# A nanobody on a bacterial nucleic acid-binding protein, one swap at a time

The surface covered by this binder mixes greasy and charged patches. Helices supply leucines, acidic side chains and a few basic ones, while nearby loops add more leucine, aspartate and an exposed phenylalanine. The target is a bacterial nucleic acid-binding protein, possibly a single domain of it, and the binder is a nanobody.

Target sequence: MGTENVDRPAVADAGPLIHLHEVDALDQLGLFETLLVPKVVWQEATTAGRVPAAALRRLESVRQVDDPPAEQAVSFDLLDAGERACLRLCRHERIGLFLTDDLEAREAAQKEGIRPVGSLGIVLRANREGRLTKQTARRTLEALRDQSTLFVRPALVSRVIAKLKNG

Starting nanobody: QVQLVESGGGLVQAGGSLRLSCAASGFDFDVWRMEWYRQAPGKEREGLALIYTEGHGTRYADSVKGRFTISRDNAKNTVYLQMNSLKPEDTAVYYCNVAELTENGPVLRYWGQGTQVTVSA

Modelled complex:
């Protein structure tokens, strides 16, 4: 934990925006009081018609922000421009929570002490914080597995379902 | 047990081509993303390319984009790296890997033994 998280701000990559929208769970991003979305990520998520921009704007916590300045790094990461912008934003704003479904982005975040959370984890948190009942959370997790473009192993979904709380 | 075995390395002149193969076993290959890395002497291992499953695409490091192509053959449980326009700077041991997310922990990677590629001027 390398940053202060008093207001629970987070930075979001396109993956969770797209995947949660695909299963009608985009509103669960209200879990975060402030959710920063770099301009390049906003364009990725909305320009292909994957997530309606109006749907993102309806979320009070979501804020589109300018991309931080690019910094050259030795290339050994398989991150795309959005993922790099998100990690730079986390660093520059001292935000310790990064929403991403990408394995390479998760590993890069962890190396910098930034906690990654994917779409499955967002649903699990929503359940644990009382926003979703166990039954609704389970259905949402199953929809992420079966109906969304999220690439995830079924065994991982089963383990997350097993962690849901009654409610 | 996850096993990854690279082959196809060797000595090649600058400007030449090689095709690397990685035979995989011990896991459900069709549903896992596969990656290629390399490590030159005295340098850190660097990621080169990854391929998702079900036609979800590929990604490349800038240093190899346009020259290297990753592909997979799910019937043979094999991932390939086609390397064209090779440069002396591409000299390294090449590794394939697969990674597993854990529910609360770090990414866990499984590596092959590697195959040497040497590009002479």
């Amino acid at each position: 934990m390398g940053t202060e998280n008093v207001d629970r701000p987070a930075v979001a990559d396109a993956g969770p925006l797209i995947h949660l929208h695909e299963v009608d769970a985009l509103d669960q991003l209200g879990l975060f009081e402030t959710l920063l979305v770099p301009k390049v990520v906003w364009q990725e998520a909305t320009t292909a018609g994957r997530v309606p921009a109006a749907a993102l704007r309806r979320l009070e916590s979501v804020r589109q922000v300018d991309d931080p300045p690019a910094e050259q790094a030795v290339s050994f990461d398989l991150l795309d421009a959005g993922e790099r912008a998100c990690l730079r934003l986390c660093r520059h704003e001292r935000i310790g929570l990064f929403l991403t479904d990408d394995l390479e982005a998760r590993e890069a975040a962890q190396k910098e002490g930034i906690r990654p959370v994917g779409s499955l984890g967002i649903v699990l948190r929503a359940n644990r914080e009382g926003r979703l009942t166990k039954q609704t959370a389970r259905r949402t997790l199953e929809a992420l597995r079966d109906q969304s473009t999220l690439f995830v192993r079924p065994a991982l979904v089963s383990r997350v379902i097993a962690k849901l709380k009654n409610g | 047990q996850v096993q990854l075995v690279e082959s196809g390395g060797g000595l090649v002149q600058a400007g030449g081509s090689l095709r690397l193969s990685c035979a995989a076993s011990g896991f459900d290959f069709d549903v896992w993303r596969m990656e290629w890395y390399r490590q030159a002497p005295g340098k850190e291992r660097e990621g080169l390319a990854l391929i998702y499953t079900e036609g979800h695409g590929t990604r490349y490091a800038d240093s190899v984009k346009g020259r290297f192509t990753i592909s997979r053959d799910n019937a043979k449980n094999t991932v390939y790296l086609q390397m064209n326009s090779l440069k002396p700077e591409d000299t390294a041991v090449y590794y394939c890997n697969v990674a597993e997310l854990t529910e609360n922990g770090p990414v866990l990677r499984y590596w092959g033994q590697g195959t040497q590629v040497t590009v002479s001027a």

Residue numbers run sequentially along each chain, so the nanobody's do not follow an antibody numbering scheme. At the start, the binder's CDR2 faces target loop residues L78 and F151, while its CDR3 lies over the helix carrying L103, E104, R106 and E107.

Every structure and every effect on binding described here is computed by a prediction model; none has been measured in a laboratory. Each mutant carries one swap and is compared with the reference, the best design so far. A mutant predicted to bind better becomes the new reference; otherwise the reference stays.

## 1. T53S

Had the designers chosen T53S, in the binder's CDR2, would the binder have held onto the target more firmly?

Prediction: No, about as firmly as before, so the reference stays. In the reference, T53 rests against the target's F151. S53 is slightly smaller and keeps only a marginal contact there. Both side chains are small and polar, which probably explains why so little changes.

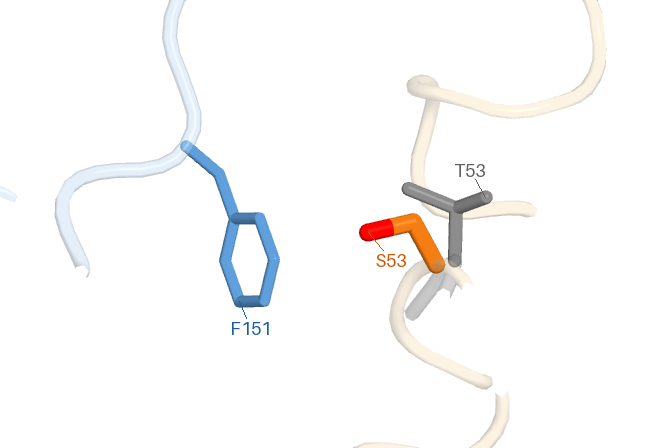
Close-up of T53S, with the old side chain in gray, the new one in orange and target residue F151 in blue. Here and below, any dashes link polar atoms that lie close in one sampled model; the text goes by what most predictions agree on, which may be fewer bonds.

## 2. L48M

Would you be able to tell me whether L48M, in the binder's framework, damages the interface between this binder and the target?

Prediction: No, binding likely holds, and the reference is unchanged. L48 sits at the edge of the interface, only just reaching the target's L78, and M48 does the same. The neighboring L50 gains a contact with the target's E104. Exchanging one greasy side chain for another of similar size at the margin probably alters little.

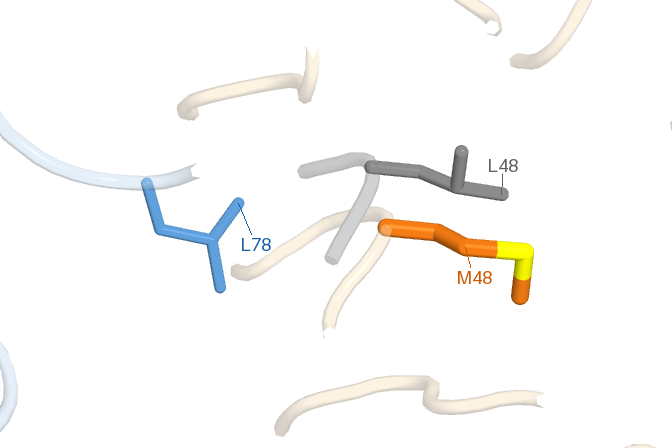
Close-up of L48M beside target residue L78.

## 3. L50T

Is the L50T variant, changed in CDR2, a poorer binder of the target than the reference?

Prediction: Yes, a poorer binder, so L50 is retained. L50 lies against the target's L78, a greasy pair. The model finds no placement it trusts for the mutant, so there are no new contacts to read. A likely reason for the loss is that threonine is smaller and more polar, and so a weaker partner for leucine.

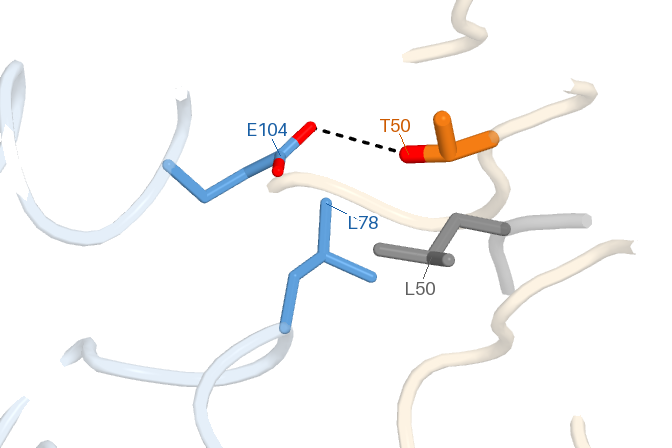
Close-up of L50T near target residues L78 and E104.

## 4. A99L

If it isn't too much trouble, could you let me know whether A99L, in CDR3, is likely to hurt the interaction with the target?

Prediction: No, it should actually help, and by a large margin. This mutant becomes the new reference. A99 touches the target's L103; L99 covers L103 and reaches E104 as well. Elsewhere the binder's N104 gains an H-bond to K163 and G47 a backbone H-bond to D77, while R33 and E103 lose salt bridges to E104 and K163, and V107 leaves L103. The larger greasy side chain probably suits L103 better than alanine's single methyl.

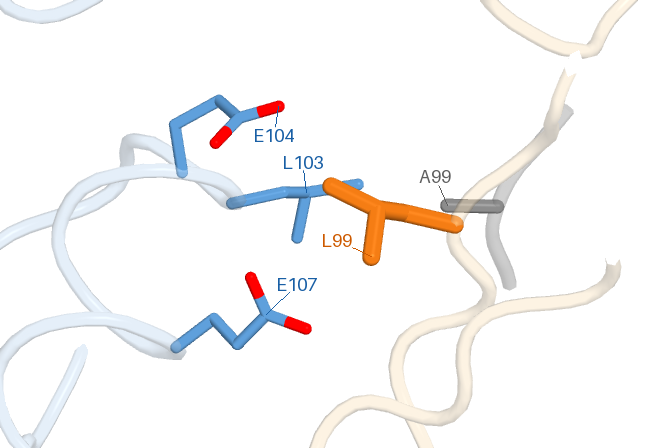
Close-up of A99L with target residues L103, E104 and E107.

## 5. N104D

Describe how the N104D variant, altered in CDR3, binds the target compared with the reference.

Prediction: It binds more weakly than the reference, which therefore stays. N104 makes an H-bond to the target's K163. D104 forms a salt bridge with that lysine instead, and the binder's E103 gains one too, while G47 loses its backbone H-bond to D77. Opposite charges should attract, so the contacts do not readily explain this result. It is a reminder that an added salt bridge need not bring a predicted gain.

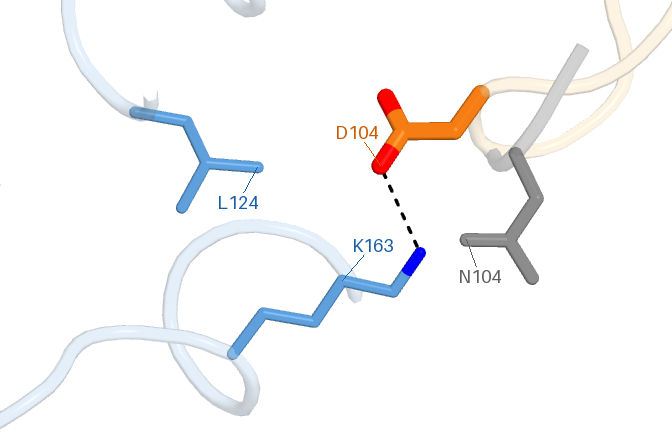
Close-up of N104D with target residues L124 and K163.

## 6. G47R

If G47R were made in the binder's framework, would you call the result a stronger or weaker binder?

Prediction: Weaker, and by a large margin; G47 remains in the reference. G47 gives a backbone H-bond to the target's D77. With arginine here, the model no longer settles on a dependable pose, so whether R47 meets D77 cannot be said. The probable problem is size: a long side chain has to fit where glycine has none.

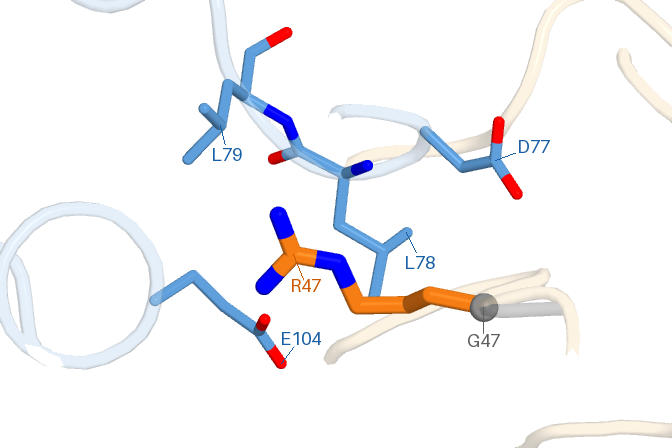
Close-up of G47R, with the variant laid onto the earlier design's pose, near target residues D77, L78, L79 and E104.

## 7. L101F

Had the designers chosen L101F, in CDR3, would the binder have held onto the target more firmly?

Prediction: No, far less firmly, and the reference keeps L101. That leucine nestles among the target's L103, R106 and L156, and its backbone makes an H-bond to R153. The mutant yields no reliable pose, so the fate of these contacts is unknown. Since phenylalanine is also greasy, its bulkier ring is the likelier source of trouble.

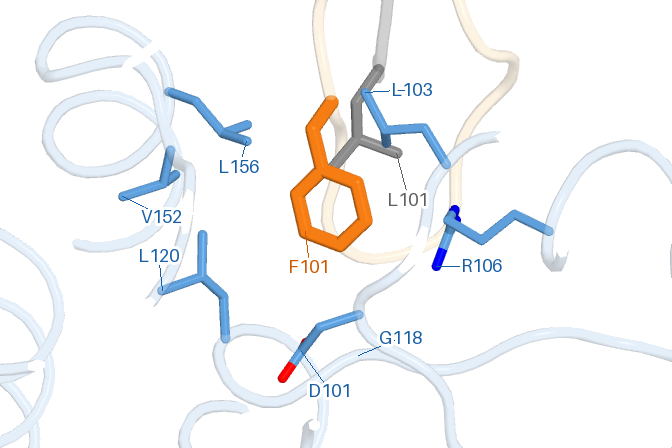
Close-up of L101F with target residues D101, L103, R106, G118, L120, V152 and L156.

## 8. T53P

Would you be able to tell me whether T53P, a second swap at this CDR2 position, damages the interface between this binder and the target?

Prediction: No, it likely benefits binding, and the mutant becomes the new reference, now carrying A99L and T53P. Both T53 and P53 rest against the target's F151, and the binder's E35 loses its contact with E104. The contact list alone does not account for the gain. Proline's less polar side chain may simply be better company for an aromatic ring.

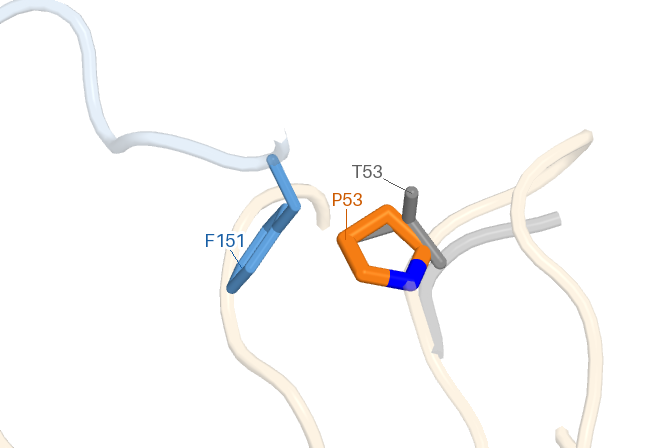
Close-up of T53P beside target residue F151.

## 9. L99E

Is the L99E variant, changed in CDR3, a poorer binder of the target than the reference?

Prediction: Yes, a much poorer binder, so L99 stays. In the reference, L99 lies across the target's L103, E104 and E107. No trustworthy pose emerges for E99. The likely reason is charge: glutamate brings a negative side chain to a spot already holding two of the target's, and gives up the greasy match to L103.

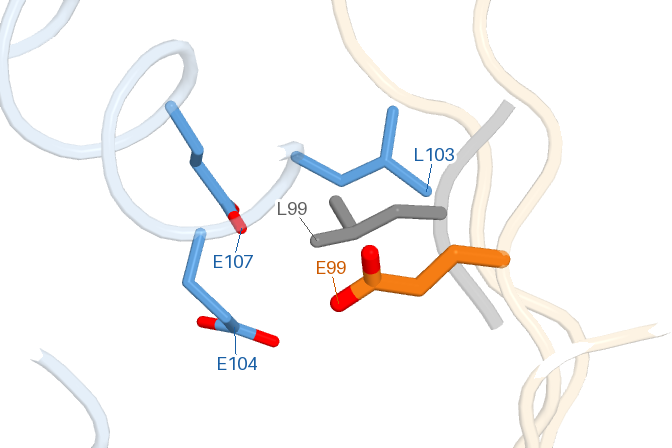
Close-up of L99E with target residues L103, E104 and E107.

## 10. Y52S

If it isn't too much trouble, could you let me know whether Y52S, in CDR2, is likely to hurt the interaction with the target?

Prediction: Yes, it likely hurts it, and the reference is kept. Y52 lies against the target's F151, whereas S52 has no steady contact with the target. The binder's R33 also leaves F151. E100 gains a salt bridge to R153 and E35 touches E104, but these do not make up the predicted loss. Serine is probably too small and polar to replace an aromatic side chain beside F151.

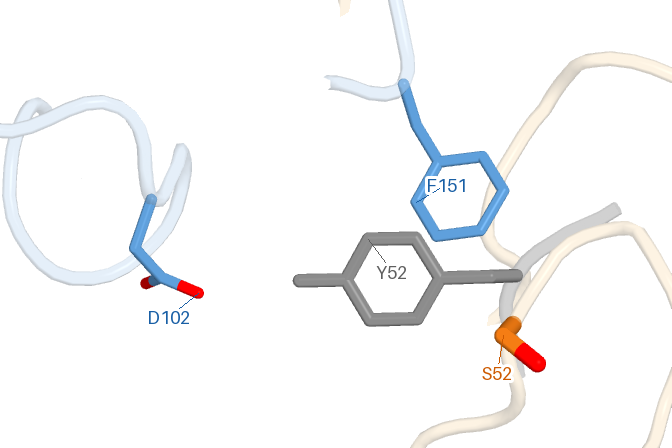
Close-up of Y52S with target residues D102 and F151.

## 11. R109P

Describe how the R109P variant, altered in CDR3, binds the target compared with the reference.

Prediction: It binds more weakly than the reference, so R109 is retained. R109 forms salt bridges with the target's E104 and E107; P109 keeps only a slight contact with E107. The binder's R33, Y37 and A61 also lose contacts with F151, L78 and D77, while V31 gains one with R153. Losing the positive charge that faces two glutamates is the probable cause.

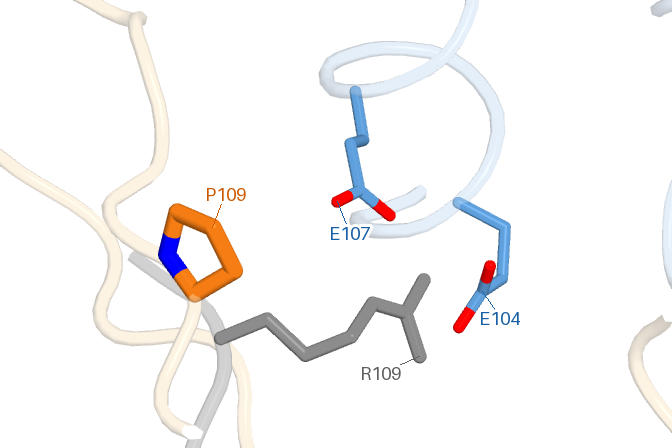
Close-up of R109P with target residues E104 and E107.

## 12. V107T

If V107T were made in CDR3, would you call the result a stronger or weaker binder?

Prediction: Weaker, and the reference does not change. V107 lies against the target's R106 and E107, and its backbone makes an H-bond to Q110. T107 keeps that backbone bond and adds another H-bond to Q110, but loses the packing. Two salt bridges also appear, from the binder's E100 to R153 and from E103 to K163. Even so, the more polar side chain seems a poor trade for valine's greasy contact.

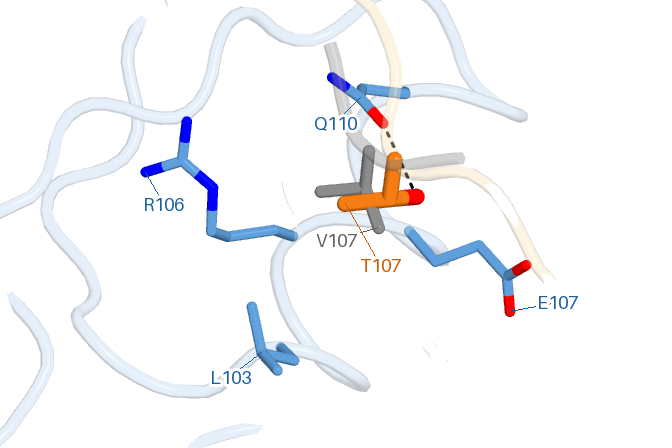
Close-up of V107T with target residues L103, R106, E107 and Q110.

## 13. G105A

Had the designers chosen G105A, in CDR3, would the binder have held onto the target more firmly?

Prediction: No, about as firmly as before, so G105 stays. G105 only grazes the target's R106, Q110 and P116; A105 still grazes the first two. The binder's E35 regains its contact with E104. One added methyl at such a lightly used spot probably makes little difference.

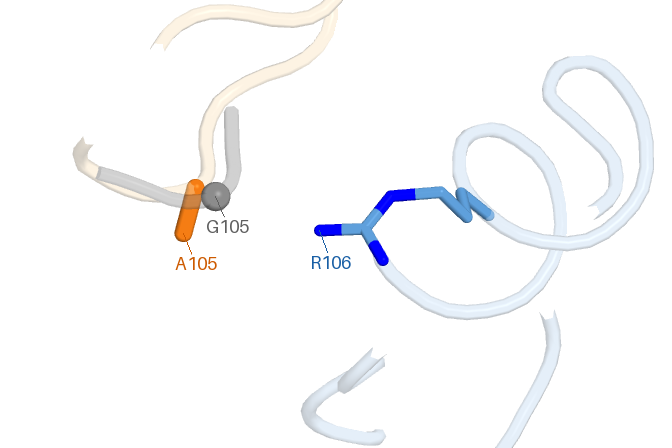
Close-up of G105A beside target residue R106.

## 14. P106Q

Would you be able to tell me whether P106Q, in CDR3, damages the interface between this binder and the target?

Prediction: No, it likely benefits binding. The mutant becomes the new reference, adding P106Q to A99L and T53P. Both P106 and Q106 make only a faint contact with the target's Q110, so the position itself offers no clear explanation. Elsewhere, the binder's E35 touches E104 and H56 touches F151, while A61 leaves D77. Those gains may contribute, but the cause remains open.

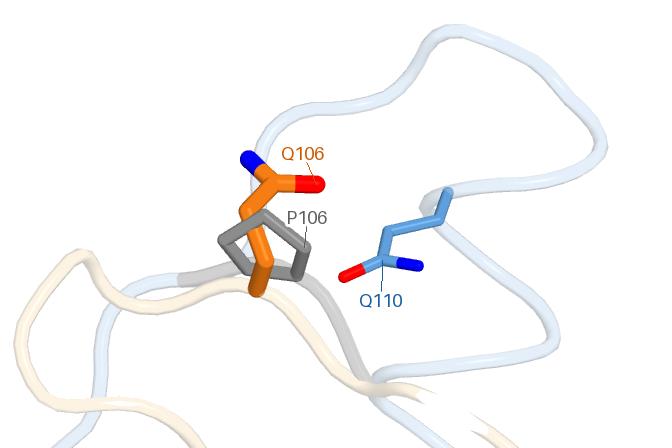
Close-up of P106Q beside target residue Q110.

## 15. R109N

Is the R109N variant, a second change at this CDR3 position, a poorer binder of the target than the reference?

Prediction: Yes, a poorer binder, so R109 is kept again. Its salt bridges with the target's E104 and E107 give way to a single H-bond from N109 to E107. The binder's R33 picks up a salt bridge with E104, but E35, H56 and L99 lose contacts with E104, F151 and E107, respectively. Asparagine is polar but uncharged, so it probably cannot replace arginine opposite two acids.

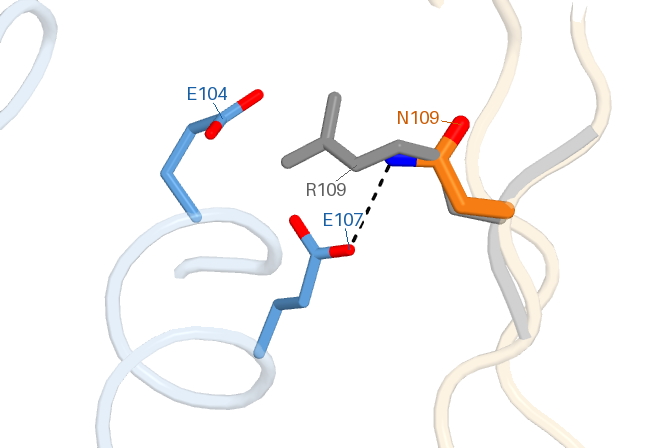
Close-up of R109N with target residues E104 and E107.

## 16. A49L

If it isn't too much trouble, could you let me know whether A49L, in the binder's framework, is likely to hurt the interaction with the target?

Prediction: No, the interaction probably stays the same, and the reference stands. A49 just reaches the target's L78, and so does L49. The binder's E35 loses its contact with E104. The larger side chain wins no firmer hold on L78, which fits the lack of change.

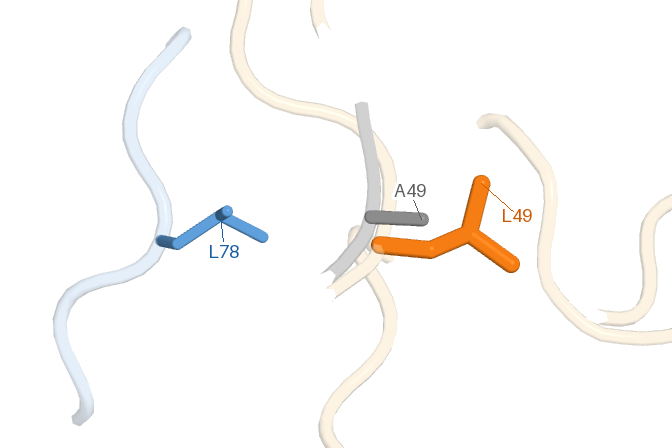
Close-up of A49L beside target residue L78.

## The design that stands at the end

The overall best is the mutant from trial 14, which carries A99L, T53P and P106Q. It is predicted to bind far better than the starting nanobody.

Final nanobody: QVQLVESGGGLVQAGGSLRLSCAASGFDFDVWRMEWYRQAPGKEREGLALIYPEGHGTRYADSVKGRFTISRDNAKNTVYLQMNSLKPEDTAVYYCNVLELTENGQVLRYWGQGTQVTVSA

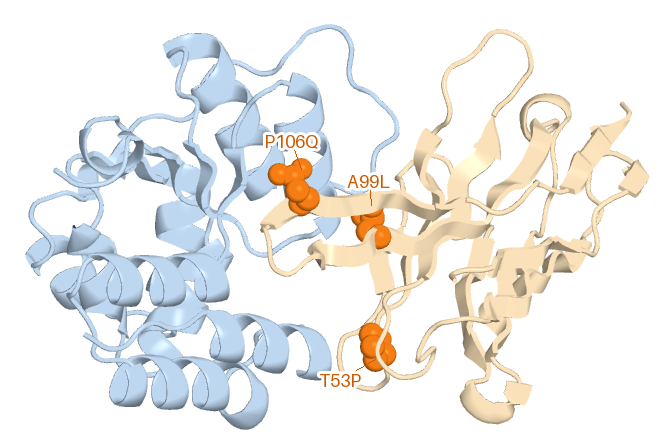
The whole final complex, with the target in pale blue, the binder in pale orange and the side chains that differ from the start shown as orange spheres.

## What this target wants from a binder

The predictions favor a greasy center in CDR3. Position 99 wants a leucine over the target's L103: alanine is too small there, and glutamate appears to clash in charge with E104 and E107. Position 101 also favors leucine, and phenylalanine's failure suggests that shape matters as much as greasiness. Position 107 prefers valine to threonine, even when threonine gains an H-bond.

Next to that center, position 109 calls for a positive charge facing E104 and E107. Neither proline nor asparagine fills the role. At position 104, asparagine is favored over aspartate, for reasons the contacts leave unclear.

In CDR2, the target's L78 favors a leucine at position 50, and F151 favors a tyrosine at position 52. Position 53 tolerates serine but does better with proline. The binder's R59 and R33 also form salt bridges with acidic target residues in the final model, though neither was varied, so their importance is untested.

At the margins, positions 48, 49 and 105 accept small changes with little predicted effect. Position 106 gains from glutamine, without a clear local reason. What the predictions advise against is a bulky side chain at G47, extra negative charge beside E104 and E107, and trading a well-packed greasy residue for a polar one in the hope that new H-bonds or salt bridges will compensate.